# Substitutions in a nanobody designed against aminopyrimidine aminohydrolase

The target was aminopyrimidine aminohydrolase from Mesangiospermae.

Target sequence: MEKPEKRGVIDTWLDKHHSLYTAATRHDFVISILDGSVDLSSFKTWLGQDYLFVREFAPFVANVLIRAGKESGETSDMEVVLGGLASLNDEIEWFKSEGSKWGVDFSTVVAQKANKEYRRFLEGLMSSEVEYGVVMTAFWAIEAVYQESFAHCLENGNKTPGELTGACNRWGNDGFRQYCSSVKNIAERCLENASGEALVEAEDVLVRVLEHEVAFWEMSRGGQ

Starting nanobody, numbered sequentially along the chain: ELQLVESGGGLVQAGGSLTVSCAASGRIDNKVVDGWSRQAPGKERELVAVIFKNGPTVYADTVKGRFTISRDNAKNTLYLQMNSLKPEDTAMYYCAAYVLEDYFKSYWGQGTQVTVSG

Modelled complex:
Amino acid sequence: MEKPEKRGVIDTWLDKHHSLYTAATRHDFVISILDGSVDLSSFKTWLGQDYLFVREFAPFVANVLIRAGKESGETSDMEVVLGGLASLNDEIEWFKSEGSKWGVDFSTVVAQKANKEYRRFLEGLMSSEVEYGVVMTAFWAIEAVYQESFAHCLENGNKTPGELTGACNRWGNDGFRQYCSSVKNIAERCLENASGEALVEAEDVLVRVLEHEVAFWEMSRGGQ
Amino acid sequence: ELQLVESGGGLVQAGGSLTVSCAASGRIDNKVVDGWSRQAPGKERELVAVIFKNGPTVYADTVKGRFTISRDNAKNTLYLQMNSLKPEDTAMYYCAAYVLEDYFKSYWGQGTQVTVSG
């Protein structure tokens, strides 16, 4: 009733790093959307910065797709990642529409420090020397932070502004939740068979993703 | 009902070229990706190339630079042009259509055999 009977190593790490996970998925920016207090300039800052991030995230996911197709013994891994990349490709078009709607000219947006550092982190994960299970752990964490954050904005009793529900629905919908669960299952399966060194690295990249996500939200609240 | 039929497979010498085709018929609403996968004897099916509805492509590292995926939307036909073929490219080649509705689904053809000798 209150929790699953079986838990994987990722669940253990989320318990261990609970404060950081909460900071990433319940950040003040996210809460401001939920309670209706969000500053429009902060939302526009997020929109511009996240568009730039998504442009860099797409090559990373394409790399994950190739890794899944080459290194996984299960065809379903490749199909899960392909679905994610297809969604991300559609998301880029959604950003273009939102930019027009909100008057954000993406050609003038300059990546802030947090965005540049996150990009460099993703580039490092694309190395063939990074174990597949480590990459899948990072990939899951990146997707899960947005899924959890925006789903929270849609929970009963929310005061999310109507004009922002489109953004919340993009990542807070049930289909995206199921997708994130599928990615988590891949990561957990990989980690069951992982060396001790790979497990240490996977936990480290999980923590680093959460730290990057917190910095990304904080950047969006910037007092420029 | 969506049906996918591959054609153009055959025997080719190493270093040669071959184009395989996939004709799609029936309902293809909400298709977001077309792709080619292959399965060699005793191995798992692996992704070869995909093309997204809006044009971007992704290739497996083992075929990048040698294979080209393309699509003729007017004829609902997907192509894979394979150049500089190697014996390692010997496999059954499958086309796929990937559909995103409430969830991601795949539809597959029956495959066409490509055999690279030499």

All structures and effects were computed rather than measured, each outcome reflecting how a model rated the predicted interface.

Round 1. P56Y in CDR2 and S106G in CDR3 were together predicted to be advantageous, and the variant became the current lead. Pro56 had only grazed the target's Asn89, whereas the larger tyrosine also brushed its Ala58, Pro59, Ala62 and Leu85. Glycine gave up the serine's faint contact with target Glu79, and binder Asn54 now packed against Asn89. The ring's wider reach may have helped, but neither substitution was tested alone.

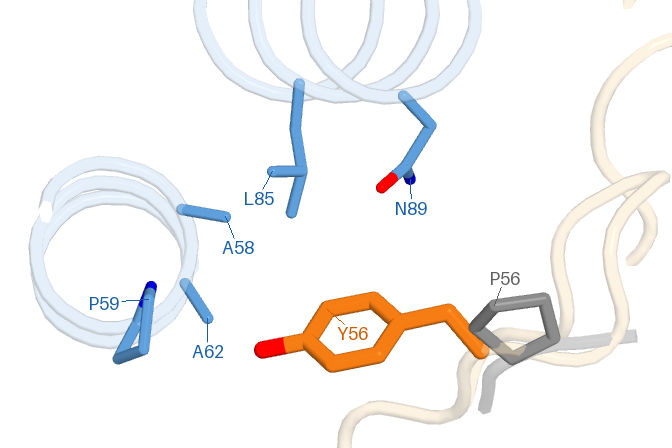
P56Y is shown with the old side chain in gray, the new one in orange, and target Ala58, Pro59, Ala62, Leu85 and Asn89 in blue. Here and below, any dashes link polar atoms that lie close in one sampled model; only those that persist from model to model count as bonds in the text.

Round 2. F104V in CDR3 was predicted to be strongly advantageous and was kept. Phenylalanine had rested on target Leu82 and Gly83, while valine lay against Glu79 and Gly83. Binder Tyr98 gained contact with target Met78, and the backbone of binder Gly106 formed a hydrogen bond to Glu79, although binder Phe52 lost contact with target Asn89. The smaller side chain probably let CDR3 settle more closely along the target helix.

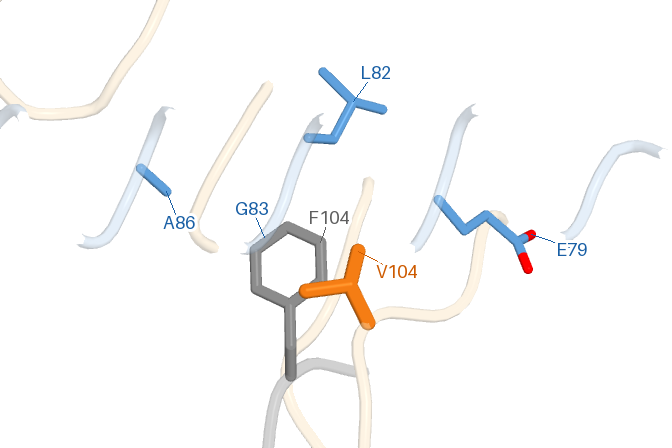
F104V is shown with target Glu79, Leu82, Gly83 and Ala86.

Round 3. Combining Y56K with Y98F in CDR3 was predicted to be severely damaging, so the current lead stood. In that lead, Tyr56 packed against target Leu85 and Asn89, and Tyr98 against Met78, Glu79 and Leu82. The variant could not be placed reliably on the target, leaving it unclear whether the charged lysine, the missing hydroxyl at position 98 or both were responsible.

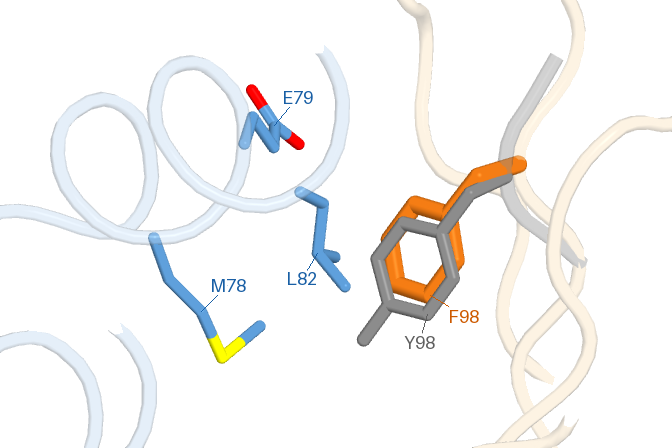
Y98F is shown near target Met78, Glu79 and Leu82, with the variant laid onto the earlier design's pose.

Round 4. F52L in CDR2 was predicted to be highly damaging and was discarded. Phe52 had covered target Leu82, Leu85 and Ala86, and no dependable binding arrangement emerged with leucine. Both side chains are hydrophobic, so this nonpolar patch may favor the size or flat shape of a ring.

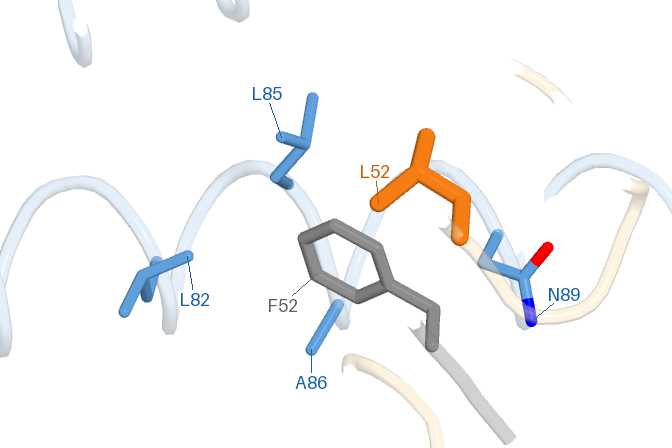
F52L appears beside target Leu82, Leu85, Ala86 and Asn89.

Round 5. Made alone, Y98F was predicted to be severely damaging and was not adopted. Tyr98 had contacted target Met78, Glu79 and Leu82, and removing just its hydroxyl left the nanobody's placement uncertain. That polar group may have suited the neighborhood of Glu79 in this particular lead. Its loss could also account for round 3, so the effect of Y56K remained unknown.

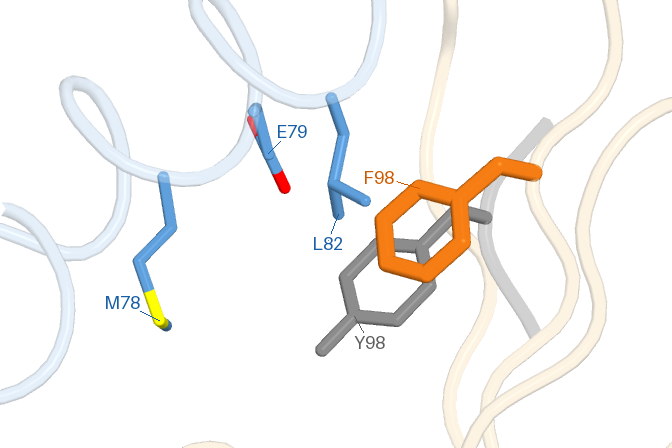
Y98F appears with target Met78, Glu79 and Leu82.

Round 6. The prediction for N54S in CDR2 was strongly damaging, and asparagine stayed. Asn54 had lain against target Asn89, whereas the serine variant yielded no trustworthy complex. Serine is also polar but may be too short to maintain that contact.

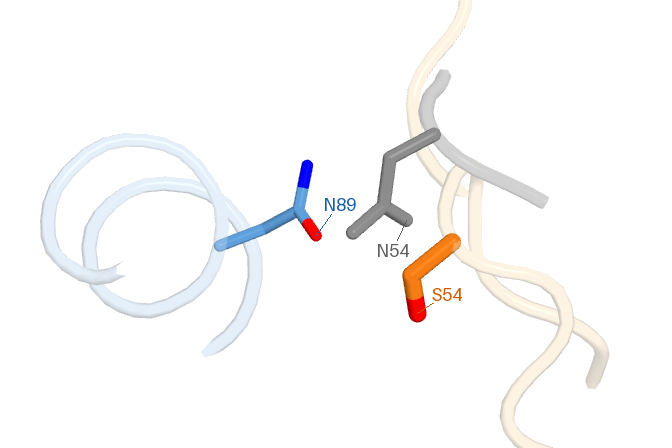
N54S is shown next to target Asn89.

Round 7. The CDR1 pair V32I and V33A was predicted to be advantageous and entered the current lead. Ile32 kept the valine's contact with target Ala86 and also reached Leu82, while position 33 went from packing against Leu82 to merely skimming it. Enlarging one hydrophobic side chain and trimming its neighbor may have improved the fit around that leucine, though their contributions were not separated.

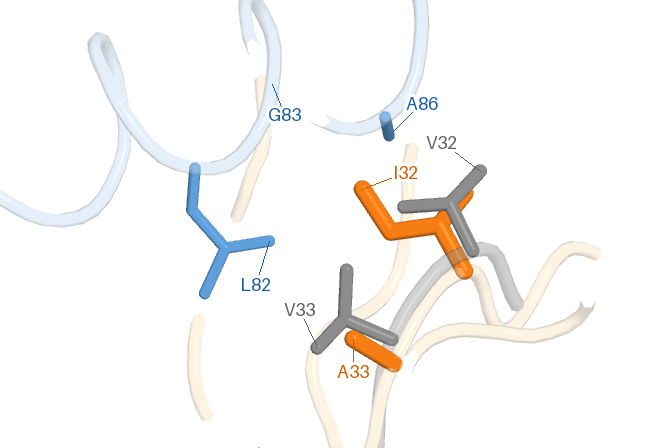
V32I and V33A are drawn with target Leu82, Gly83 and Ala86.

Round 8. G106T was predicted to be tolerated, with essentially no change, and the current lead retained glycine. Threonine preserved the backbone hydrogen bond to target Glu79 and added another through its side chain. The extra bond brought no evident benefit, perhaps because polar groups must give up water to pair with each other.

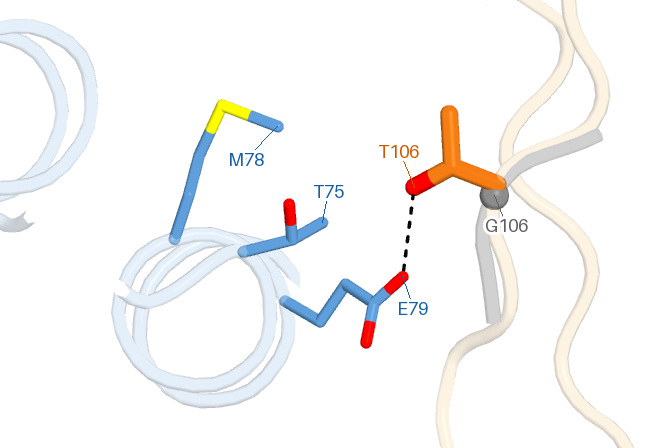
G106T is drawn with target Thr75, Met78 and Glu79.

Round 9. At the same position, G106L was predicted to be highly damaging and was dropped. Leucine packed against target Glu79, but the backbone hydrogen bond disappeared. Binder Val104 also lost Glu79, and binder Tyr98 and Trp108 both lost target Met78. Since threonine had been accommodated, the greater bulk of leucine probably displaced this stretch of the nanobody.

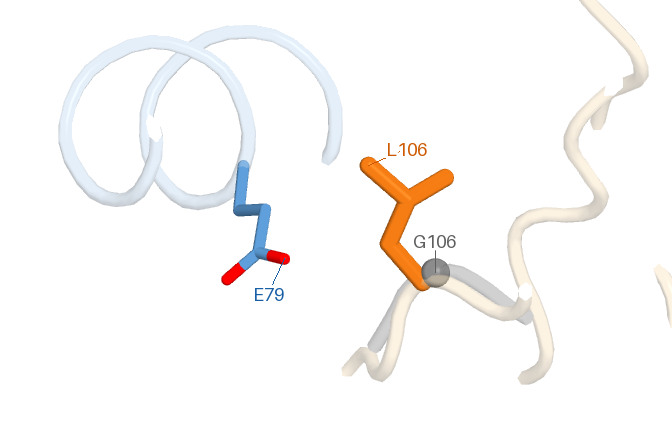
G106L is shown beside target Glu79, with the old binder laid onto the new pose.

Round 10. Y98R was predicted to be severely damaging, leaving the current lead unchanged. Tyr98 by now rested on target Met78 and Leu82, and the arginine variant had no reliable position on the target. A flexible, charged side chain plausibly suited these hydrophobic partners poorly, despite the acidic Glu79 nearby.

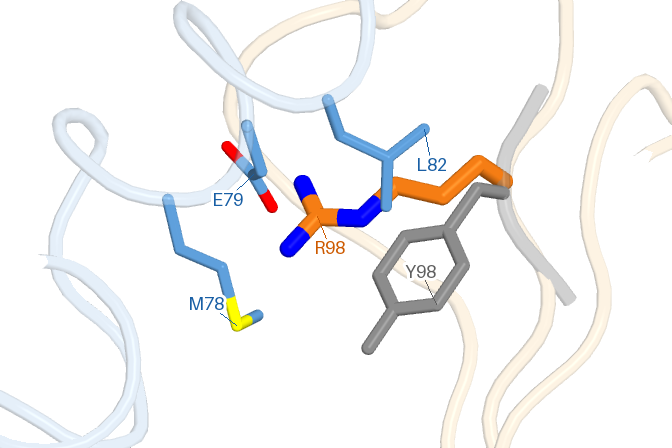
Y98R is shown with target Met78, Glu79 and Leu82, the variant being laid onto the earlier design's pose.

Round 11. Tried again, Y98F was this time predicted to be advantageous and was carried forward. Phenylalanine kept the tyrosine's contacts with target Met78 and Leu82, and the binder's framework residue Glu46 gained contact with target Lys70. Only V32I and V33A distinguished this background from that of round 5, so the effect depended on that pair. After their introduction, Tyr98 had no longer packed against target Glu79, which may have made its hydroxyl a burden in nonpolar surroundings.

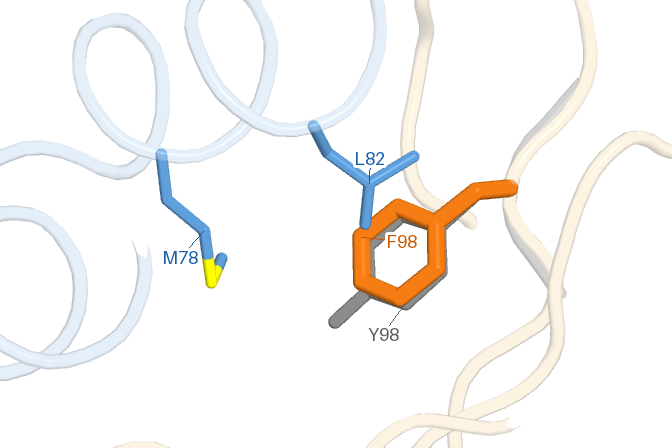
Y98F is drawn against target Met78 and Leu82.

Round 12. The reversion F98Y, combined with K105Y in CDR3, was predicted to be damaging, and neither was kept. Tyr98 added target Glu79 to the contacts with Met78 and Leu82, while position 105 only grazed Glu79 as either lysine or tyrosine. Binder Phe52 and Val58 both gained target Leu65. These added contacts did not explain the decline, which agreed with round 11 but could also have involved K105Y.

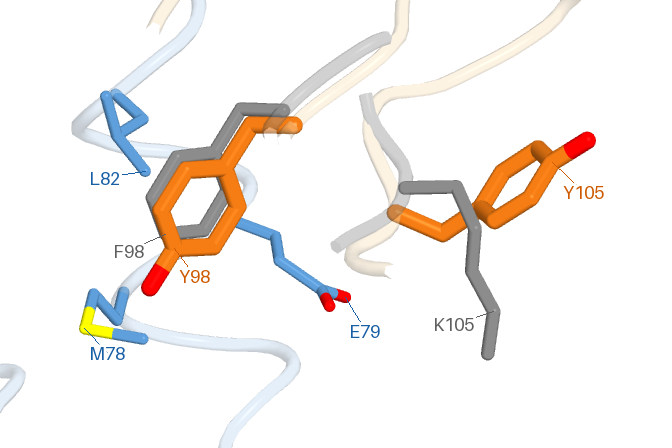
F98Y and K105Y appear with target Met78, Glu79 and Leu82.

Round 13. Together, F52M and K105N were predicted to be damaging and were set aside. Methionine covered target Leu82, Leu85 and Ala86 as phenylalanine had, and Asn105, like lysine, scarcely reached Glu79. Binder Val58 gained target Leu65, but binder Ile32 lost Leu82. A preference for a rigid ring at position 52 would fit both this result and round 4, although F52M was not isolated.

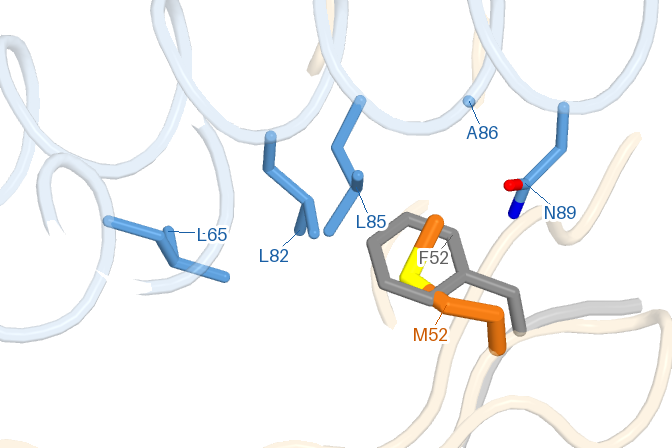
F52M is shown among target Leu65, Leu82, Leu85, Ala86 and Asn89.

Round 14. For V58Y in CDR2, the predicted effect was strongly damaging, and valine remained. Val58 had sat against target Ala62 and Ile66. Tyrosine kept Ala62, exchanged Ile66 for Leu85 and hydrogen-bonded to Asn89, while binder Tyr56 gained a hydrogen bond to target Glu93. However, binder Asn54 lost Asn89, and the binder's framework residue Leu47 lost both its packing and its backbone-to-backbone hydrogen bond with target Gly69. The large ring apparently shifted the nanobody at a cost the new bonds did not repay.

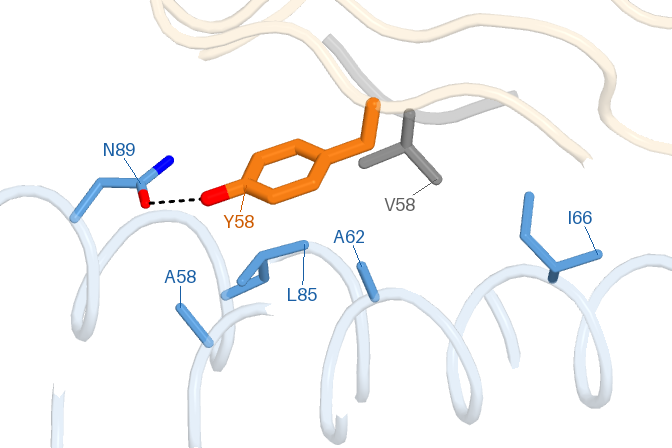
V58Y is drawn with target Ala58, Ala62, Ile66, Leu85 and Asn89.

Round 15. V104T with G106D was predicted to be severely damaging and was rejected. Val104 had packed against target Glu79 and the Gly106 backbone had hydrogen-bonded to it, but the variant's modelled position was too uncertain to assign contacts. Repulsion between aspartate and Glu79 was a plausible cause, as was the added polarity at position 104.

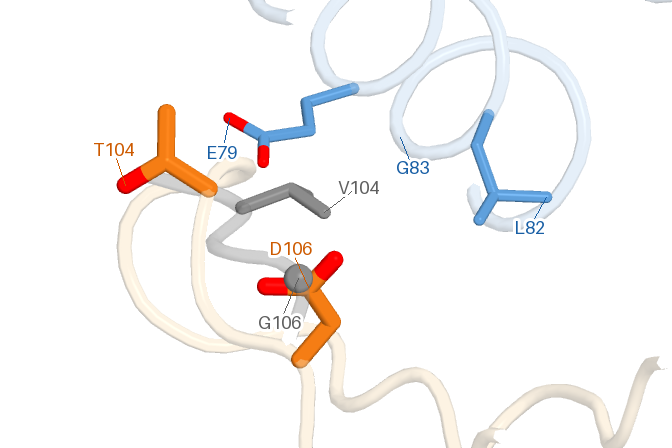
V104T and G106D appear near target Glu79, Leu82 and Gly83.

The best design was the lead from round 11, carrying V32I, V33A, P56Y, Y98F, F104V and S106G. Together these substitutions were predicted to be strongly advantageous over the start, and the interface was modelled with confidence.

Final nanobody: ELQLVESGGGLVQAGGSLTVSCAASGRIDNKIADGWSRQAPGKERELVAVIFKNGYTVYADTVKGRFTISRDNAKNTLYLQMNSLKPEDTAMYYCAAFVLEDYVKGYWGQGTQVTVSG

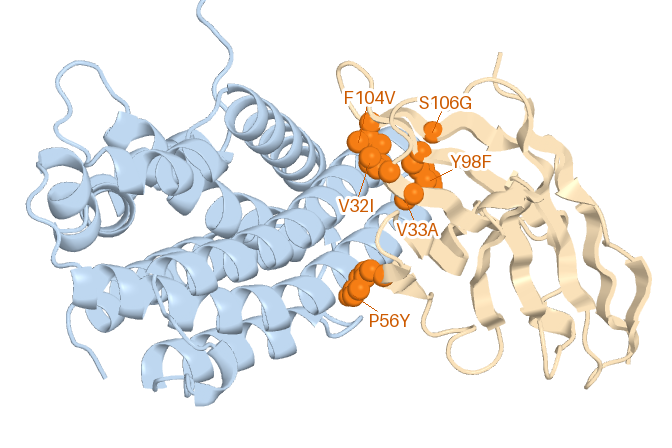
The whole final complex is shown with the target in pale blue, the binder in pale orange and the side chains that differ from the start as orange spheres.

Overall, the predictions favored closely fitted hydrophobic cover of the target's helical surface at Met78, Leu82, Leu85 and Ala86. The binder supplied this through aromatic rings at Phe52, Tyr56, Phe98 and Trp108 and the branched chain of Ile32, with phenylalanine preferred at position 98 only once Ile32 and Ala33 were present. Beside target Glu79, they favored a compact valine at binder position 104 and a residue at 106 that preserved the backbone hydrogen bond, either glycine or threonine. Target Asn89 was better served by the amide of binder Asn54 than by serine. On the target's stretch from Ala62 to Lys70, the aliphatic binder residues Leu47, Val58 and Ala60 gathered around Ile66, with Leu47 also bonding to the target's Gly69 backbone and binder Glu46 meeting Lys70.

The predictions disfavored bulky side chains at binder positions 58, 104 and 106, leucine in place of the ring at 52, and arginine at 98. Methionine at 52 and an acidic residue at 106 were also suspect, though each was tested only in a pair. Additional hydrogen bonds did not by themselves improve the predicted interface, and keeping the existing packing and backbone bonds appeared to matter more.